The target is bacterial 2-C-methyl-D-erythritol 2,4-cyclodiphosphate synthase.

Target sequence: MYKVGIGYDVHQLKVGESLILGGVDIEFDKGIEGHSDGDVLVHSIIDSILGASSNGDLGKYFPSSDPKWKDCSSLKMLNIIYKDLIQGNYKIEHIDAVVILQQPNVSRYIDEMKSNILDTLNAIDFTISIKATTTDRLGFIGEGKGIACQAITTLIENR

Starting minibinder sequence: GKREEMKKLVEEFEKKFFKILGQPDNIIEFQFPLLKEYVSEKFDFKSEESLEKLKRKMKNILRRGKRKVNKEKAKELEKLFEKYLKKFKKVFNQ

Modelled complex:
């Protein structure tokens, strides 16, 4: 049986912070201050997987109040979710994600982001699509104040 | 056996990689355990696909490392990658 989940994550962009997406340092003067490395793309993917498997959200497993996760890679969090909840119970069929930011252009990093996520999920080629778009300078994202990601994961339930 | 030889090569690669990198990195520190687990538990010596997956995992680590260092150290990391990829291929073809 196919199960579909949605993930959405949004964070403020702050001068002097690192911008990490899909485990890749993006060259930019702003980044994300967060509980972990602030990887909003990986966080949205985690939430889409958790949603598809009816396992809650990222905060249930990696609460910001727990110092254990403060400097943890978001890719490590994704791997933990995969091994603990997904592997053996589901097959990941497809992940589709969009990074929503005005600047910088991230297109040159997308293949590396995909490769990192596929590795973390022990996935075979091209089961993931990652796209980027702006908000045409509208709103807080278009003004360079924030970044958002949306992700959809399709799982096949092992019965 | 072959698997123990591969595990030894991964540990040598990791040690030399961090020596050149010269700084901690939380993503690389996650990626090397993934590589070690793949070699110890999942690598199939009868499968060319297993060798391609090994190369891909090593390449992800290399790409991350090259972004963290200057051009000279990036070239050193690339030479290290090629050296150990050849060693892994040699074990695979035994």
């Amino acid at each position: 049986m196919y199960k579909v989940g949605i993930g959405y994550d949004v964070h403020q962009l702050k001068v002097g912070e690192s911008l990490i997406l899909g485990g890749v340092d993006i060259e930019f003067d702003k980044g994300i201050e967060g509980h972990s490395d602030g990887d909003v793309l990986v966080h949205s993917i985690i939430d889409s997987i958790l949603g598809a498997s009816s396992n809650g959200d990222l905060g249930k497993y990696f609460p910001s109040s727990d110092p254990k996760w403060k400097d943890c890679s978001s890719l490590k969090m994704l791997n933990i979710i995969y091994k603990d909840l997904i592997q053996g119970n589901y097959k990941i069929e497809h992940i589709d994600a969009v990074v929503i930011l005005q600047q910088p252009n991230v297109s040159r990093y997308i293949d590396e982001m995909k490769s990192n996520i596929l590795d973390t999920l022990n996935a075979i080629d091209f089961t993931i699509s990652i796209k980027a778009t702006t908000t045409d300078r509208l709103g807080f994202i278009g003004e360079g104040k924030g970044i958002a990601c949306q992700a959809i994961t399709t799982l096949i339930e092992n019965r | 056996g072959k698997r123990e030889e591969m595990k030894k090569l991964v540990e040598e690669f990791e040690k030399k990689f961090f020596k050149i990198l010269g700084q901690p990195d939380n993503i690389i520190e996650f990626q090397f355990p993934l590589l070690k687990e793949y070699v110890s538990e999942k690598f199939d010596f009868k499968s060319e696909e297993s060798l391609e997956k090994l190369k891909r995992k090593m390449k992800n680590i290399l790409r991350r490392g090259k972004r963290k260092v200057n051009k000279e150290k990036a070239k050193e990391l690339e030479k290290l990658f090629e050296k150990y990829l050849k060693k892994f291929k040699k074990v695979f073809n035994q």

Every structure described here, and every gain or loss, is a computational estimate rather than a measurement.

## Design 1

We begin with V10A/E29K/R56Q, and the modelled interface deteriorates sharply. In the starting binder, V10 on helix 1 and E29 on helix 2 make no lasting contact with the target, while R56 on helix 3 only grazes the target's S115 and D119. Yet the variant cannot be placed reliably on the target. The contacts don't explain this, and the starting binder remains our parent sequence.

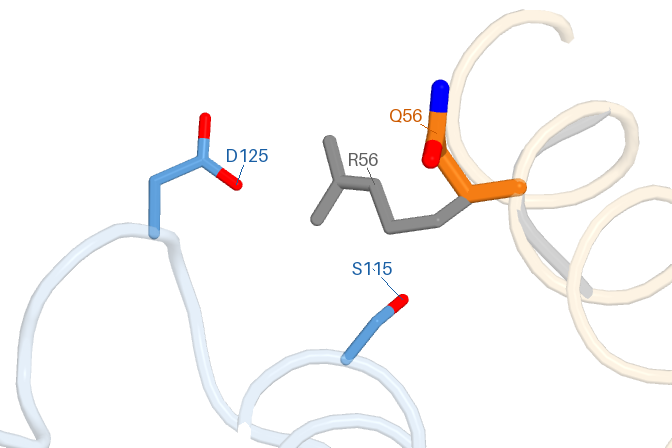
R56Q is overlaid on the parent's pose near target S115 and D125, with the old side chain gray, the new one orange and target residues blue. The close-ups each come from a single predicted structure, whose polar contacts are dashed; only those that persist from model to model count as bonds in the text.

## Design 2

K53L/R56Q/K57I is expected to reduce affinity greatly. All three mutations remove positive charge from helix 3. K53 merely brushes target I124 and R56 is similarly peripheral, but K57 rests against target D119 and forms a salt bridge with it. No convincing binding mode emerges. Isoleucine cannot pair with aspartate, so K57I is a reasonable suspect, although it isn't tested alone.

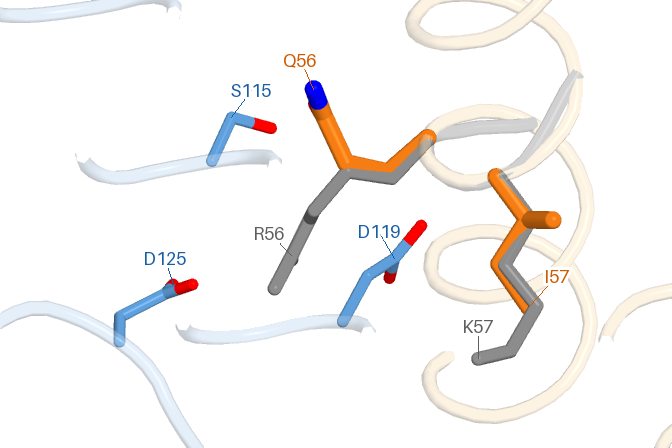
R56Q/K57I is superimposed on the parent's pose beside target S115, D119 and D125.

## Design 3

With R56F/N60H/R64K, the modelled interface deteriorates severely. On the parent's helix 3, N60 hydrogen bonds to the side chain and backbone of target S115, while R64 hydrogen bonds to the backbone of target G23 and pairs with target D25. The variant's position is uncertain. Histidine may fit poorly at S115, and lysine keeps the charge but lacks the broad guanidinium group that lets arginine bridge partners.

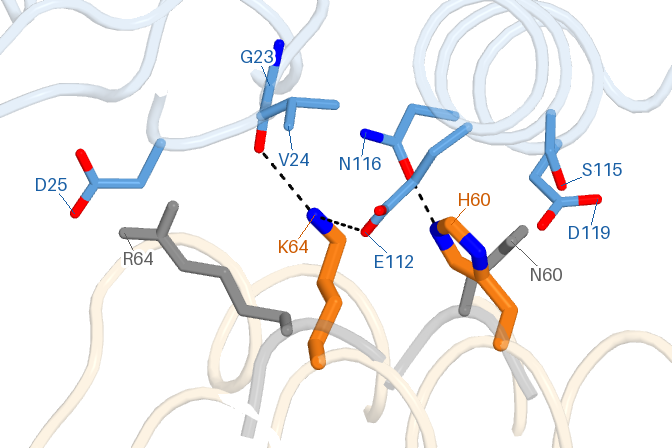
N60H/R64K appears with target residues including G23, D25, S115 and D119.

## Design 4

Next comes E37Y/N60K/R64Q, which is expected to reduce affinity substantially. The binder's E37, on helix 2, forms a salt bridge with target K83. Tyrosine removes that charge, glutamine removes the charge facing target D25, and lysine replaces the short amide beside target S115. The model finds no dependable arrangement, plausibly because charge pairing suffers on both helices.

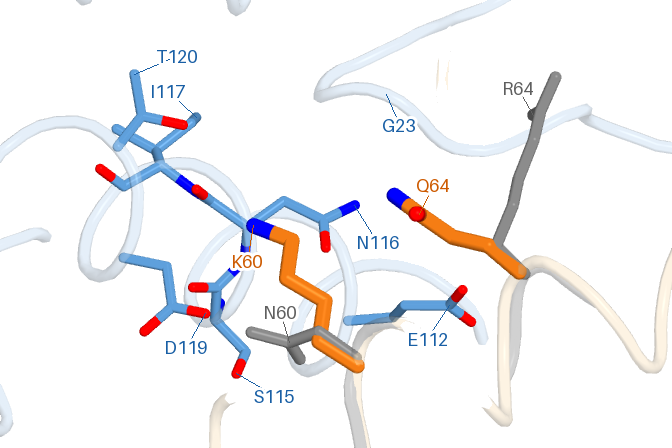
N60K/R64Q is laid over the parent's pose, with target G23, E112, S115 and D119 among the residues drawn.

## Design 5

The modelled interface deteriorates markedly with E37D/E49M/R63K. In the parent, E37 reaches target K83, while on helix 3, E49 skims target I124 and R63 lies against target E112. The variant has no trustworthy placement. Aspartate might be too short to reach K83, and lysine offers less flat surface than arginine, but we cannot separate these effects from that of the new methionine.

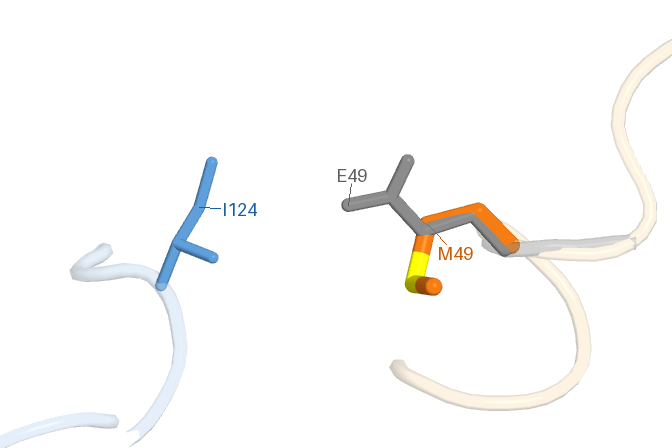
E49M is shown on the parent's pose next to target I124.

## Design 6

F30E/N60Y/R64F is expected to reduce affinity drastically. The binder's F30, on helix 2, nestles among target L75, K76, N79 and T120. Glutamate puts a charge where that nonpolar ring sits, while aromatic rings replace the polar groups facing target S115, G23 and D25. The binder no longer docks convincingly, and any of these reversals in chemistry could be responsible.

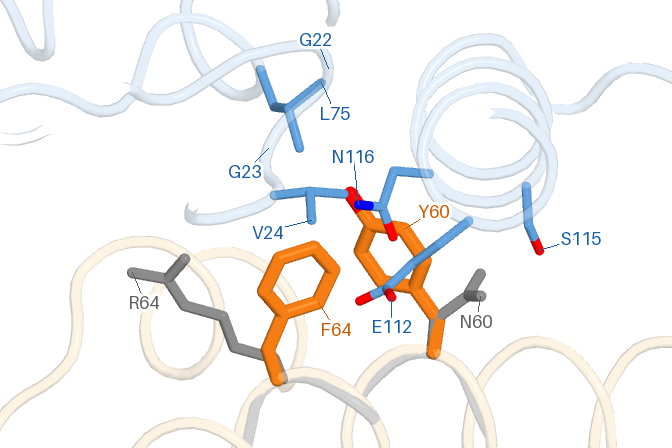
N60Y/R64F is overlaid on the parent's pose near target G23, V24, E112 and S115.

## Design 7

For N26P/R56Q/K57I, the modelled interface deteriorates steeply. The parent's N26, on helix 2, hydrogen bonds to the backbone of target D71, which a proline side chain cannot do. K57I again removes the charge facing target D119, and R56Q alters a marginal contact. With no reliable complex to inspect, either lost polar interaction could matter.

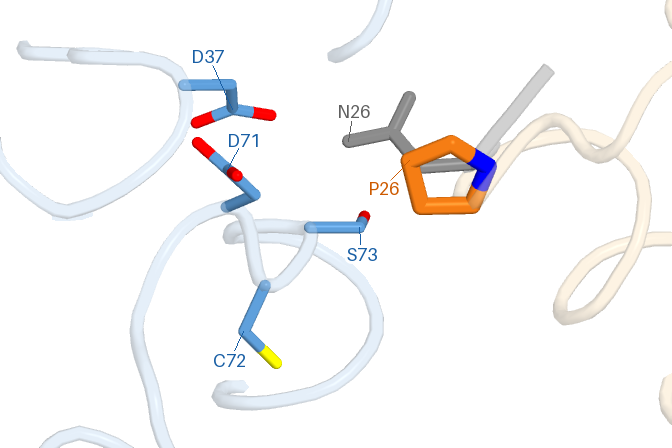
N26P is shown with target D37, D71, C72 and S73.

## Design 8

Now take Q31A/L34R/E49Y, which is expected to reduce affinity by a wide margin. On the parent's helix 2, Q31 hydrogen bonds to target N116, and L34 lightly meets target N79, D119 and T120. E49 sits at the fringe, by target I124. The variant finds no clear orientation. Alanine cannot make the hydrogen bond and arginine may crowd the leucine's site, though neither explanation is tested separately.

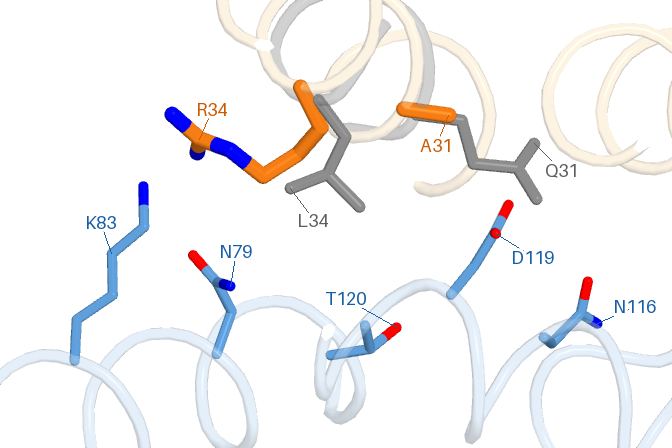
Q31A/L34R is placed on the parent's pose among target N79, K83, N116, D119 and T120.

## Design 9

With N26P/P33E/R56Q, the modelled interface improves. P33 on the binder's helix 2 has no persistent target contact, whereas E33 forms a salt bridge with target K76. P26 gives up the hydrogen bond to target D71 and only brushes D71 and S73, and Q56 just grazes target S115. The binder's N60 also loses its packing and backbone hydrogen bond at S115.

The new salt bridge may outweigh those losses, and removing a proline may help the helix. Design 7 shares N26P/R56Q, so the contrast points to gaining E33, keeping K57, or both. All three mutations enter the parent sequence.

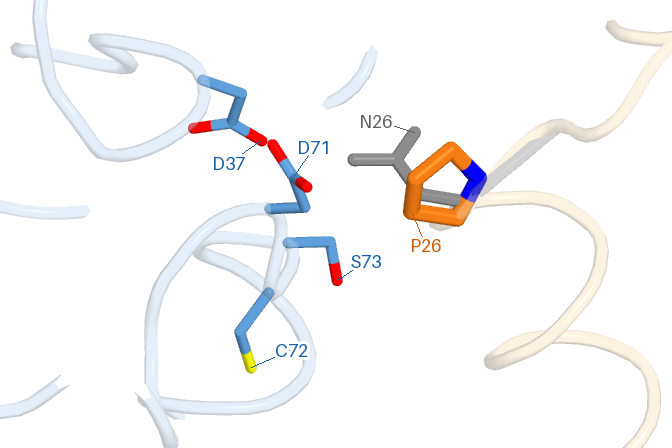
N26P is seen alongside target D37, D71, C72 and S73.

## Design 10

Adding K53L/K59L/E76K is expected to enhance affinity. On helix 3, L53 loses the lysine's faint contact with target I124, and position 59 has no sustained contact before or after. Neither does the binder's position 76 on helix 4, which is distinct from the target's K76. The contacts don't explain the gain, although leucine's preference for helices might help the binder's own fold. We carry all three mutations forward in the parent sequence.

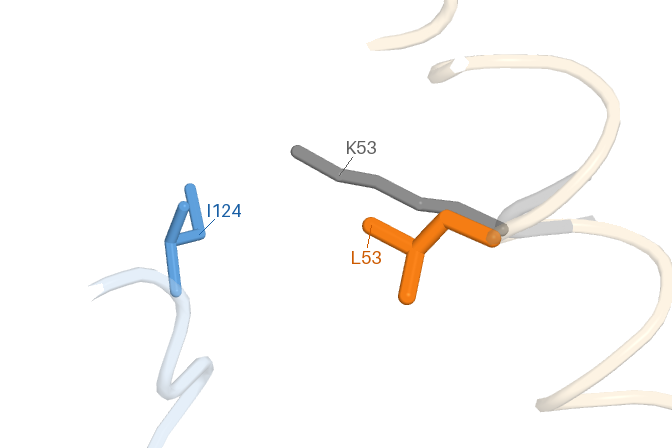
K53L is drawn with target I124.

## Design 11

F30L/K42Y/R67Y makes the modelled interface deteriorate sharply. The smaller L30 still meets target L75, K76 and N79 but no longer reaches T120, and the binder's Q31 loses its hydrogen bond to target N116. On helix 3, R67 lies against target Y109 and pairs with target E112, whereas Y67 leans on target D25 instead. On helix 2, K42 grazes target N122, and Y42 adds only a light touch on Q87. Poorer packing and the missing salt bridge may both contribute.

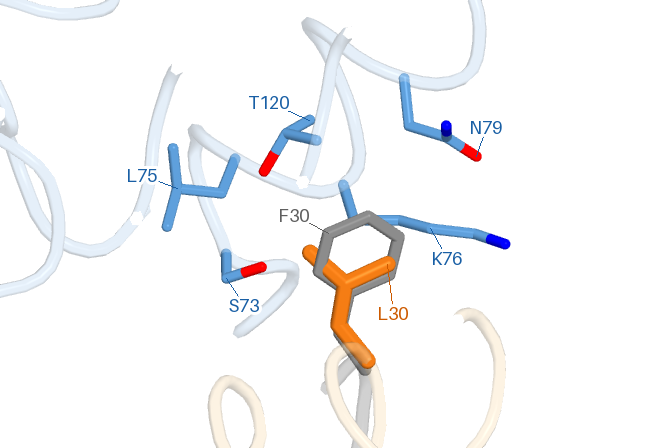
F30L is shown among target S73, L75, K76, N79 and T120.

## Design 12

Q31K/E37H/K68E is expected to reduce affinity considerably. In the parent, K68 on helix 3 pairs with target D25, but E68 makes no stable contact, as we might expect of like charges. K31 leaves target N116 for D25 and the G23 backbone, while H37 trades the salt bridge with target K83 for packing against D119.

The whole binder shifts. Its I27 moves from target G23 to D37, L34 meets N116, K42 pairs with D119, and F30 loses N79 and T120. The new interactions apparently fail to compensate for the old arrangement.

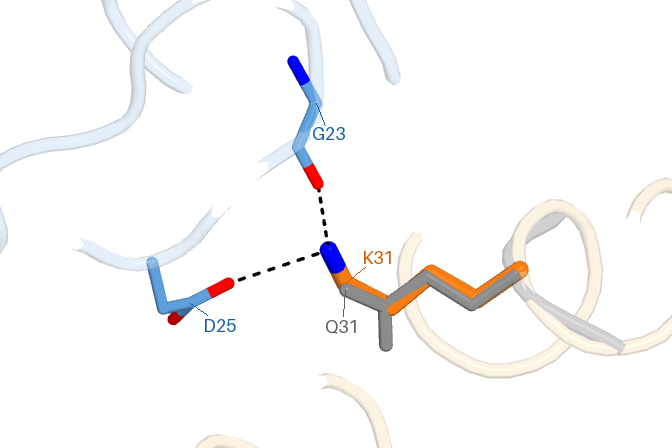
Q31K appears near target G23 and D25, with the parent binder superimposed on the new pose.

## Design 13

The modelled interface deteriorates greatly with I27L/F30L/K42R. On helix 2, L27 keeps the isoleucine's contact with target G23 and adds L75, while R42 gains packing and a hydrogen bond at target N122. However, L30 again loses target T120, and the binder's Q31 again loses target N116. Seeing the same losses as in design 11 suggests that the larger phenylalanine ring helps seat this helix, although F30L never appears alone.

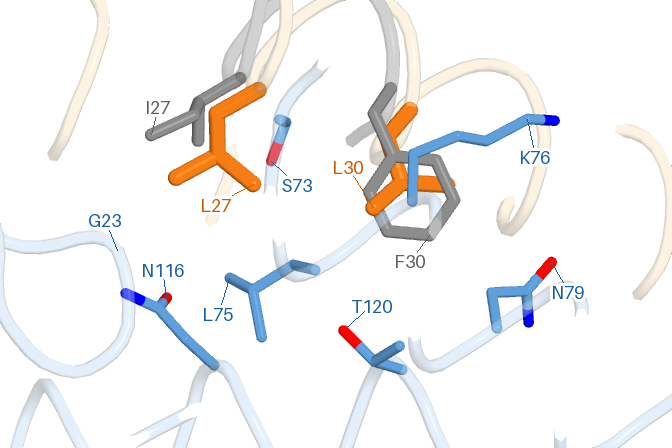
I27L/F30L is displayed with target residues including G23, L75, N116 and T120.

## Design 14

L34T/K57N/N60Y is expected to reduce affinity severely. In the current parent, all three positions converge on target D119: L34 packs against it, K57 forms the salt bridge, and N60 hydrogen bonds to both it and S115. The variant sits differently. T34 skims target N79, K83 and N122, N57 hardly reaches N122, and Y60 rests on N122 and I124. Dismantling the cluster around D119 probably removes an anchor.

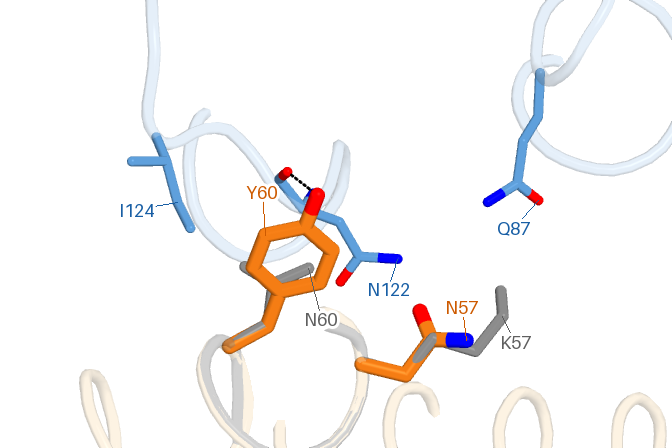
K57N/N60Y is shown near target Q87, N122 and I124, with the parent binder laid over the new pose.

## Design 15

With Q31G/N60D/R63V, the modelled interface deteriorates substantially. G31 loses the hydrogen bond to target N116, and glycine may also loosen the helix. D60 still hydrogen bonds to target S115 but brings a negative charge close to D119. V63 keeps the arginine's packing against target E112. Elsewhere, the binder's I27 gains contact with target I20, while the binder's own D25 approaches the target's D25. Repulsion and the lost hydrogen bond are plausible causes, and the parent sequence stands.

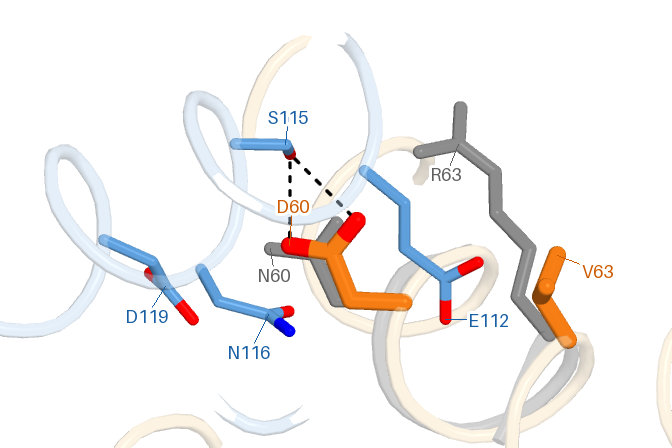
N60D/R63V is drawn beside target E112, S115, N116 and D119.

## What the predictions favor

The best overall is design 10, which carries N26P/P33E/K53L/R56Q/K59L/E76K and is expected to enhance affinity greatly over the starting binder.

Final sequence: GKREEMKKLVEEFEKKFFKILGQPDPIIEFQFELLKEYVSEKFDFKSEESLELLKQKMLNILRRGKRKVNKEKAKKLEKLFEKYLKKFKKVFNQ

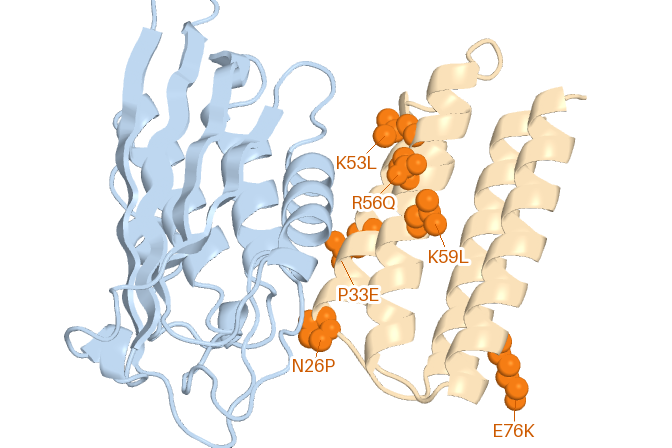
The whole final complex shows the target in pale blue and the binder in pale orange, with side chains that differ from the start as orange spheres.

In this confidently modelled complex, binder helices 2 and 3 carry the interface. Because the mutations come in groups, the preference at each position is an inference.

On helix 2, the predictions favor a large aromatic, F30, against target L75, K76, N79 and T120, flanked by nonpolar I27 at target G23 and L34 at target D119. They also favor the Q31 amide facing target N116, and the glutamates E33 and E37 reaching target K76 and K83.

On helix 3, they favor long, positive side chains opposite the target's acids: K57 at D119, R63 and R67 at E112, and R64 and K68 at D25. Among these, the small, neutral N60 suits target S115 and D119.

The predictions argue against shrinking or charging F30, replacing the Q31 amide, shortening or neutralizing E37, putting bulk or charge at position 60, and removing the positive charges that pair with the target's D25, E112 and D119.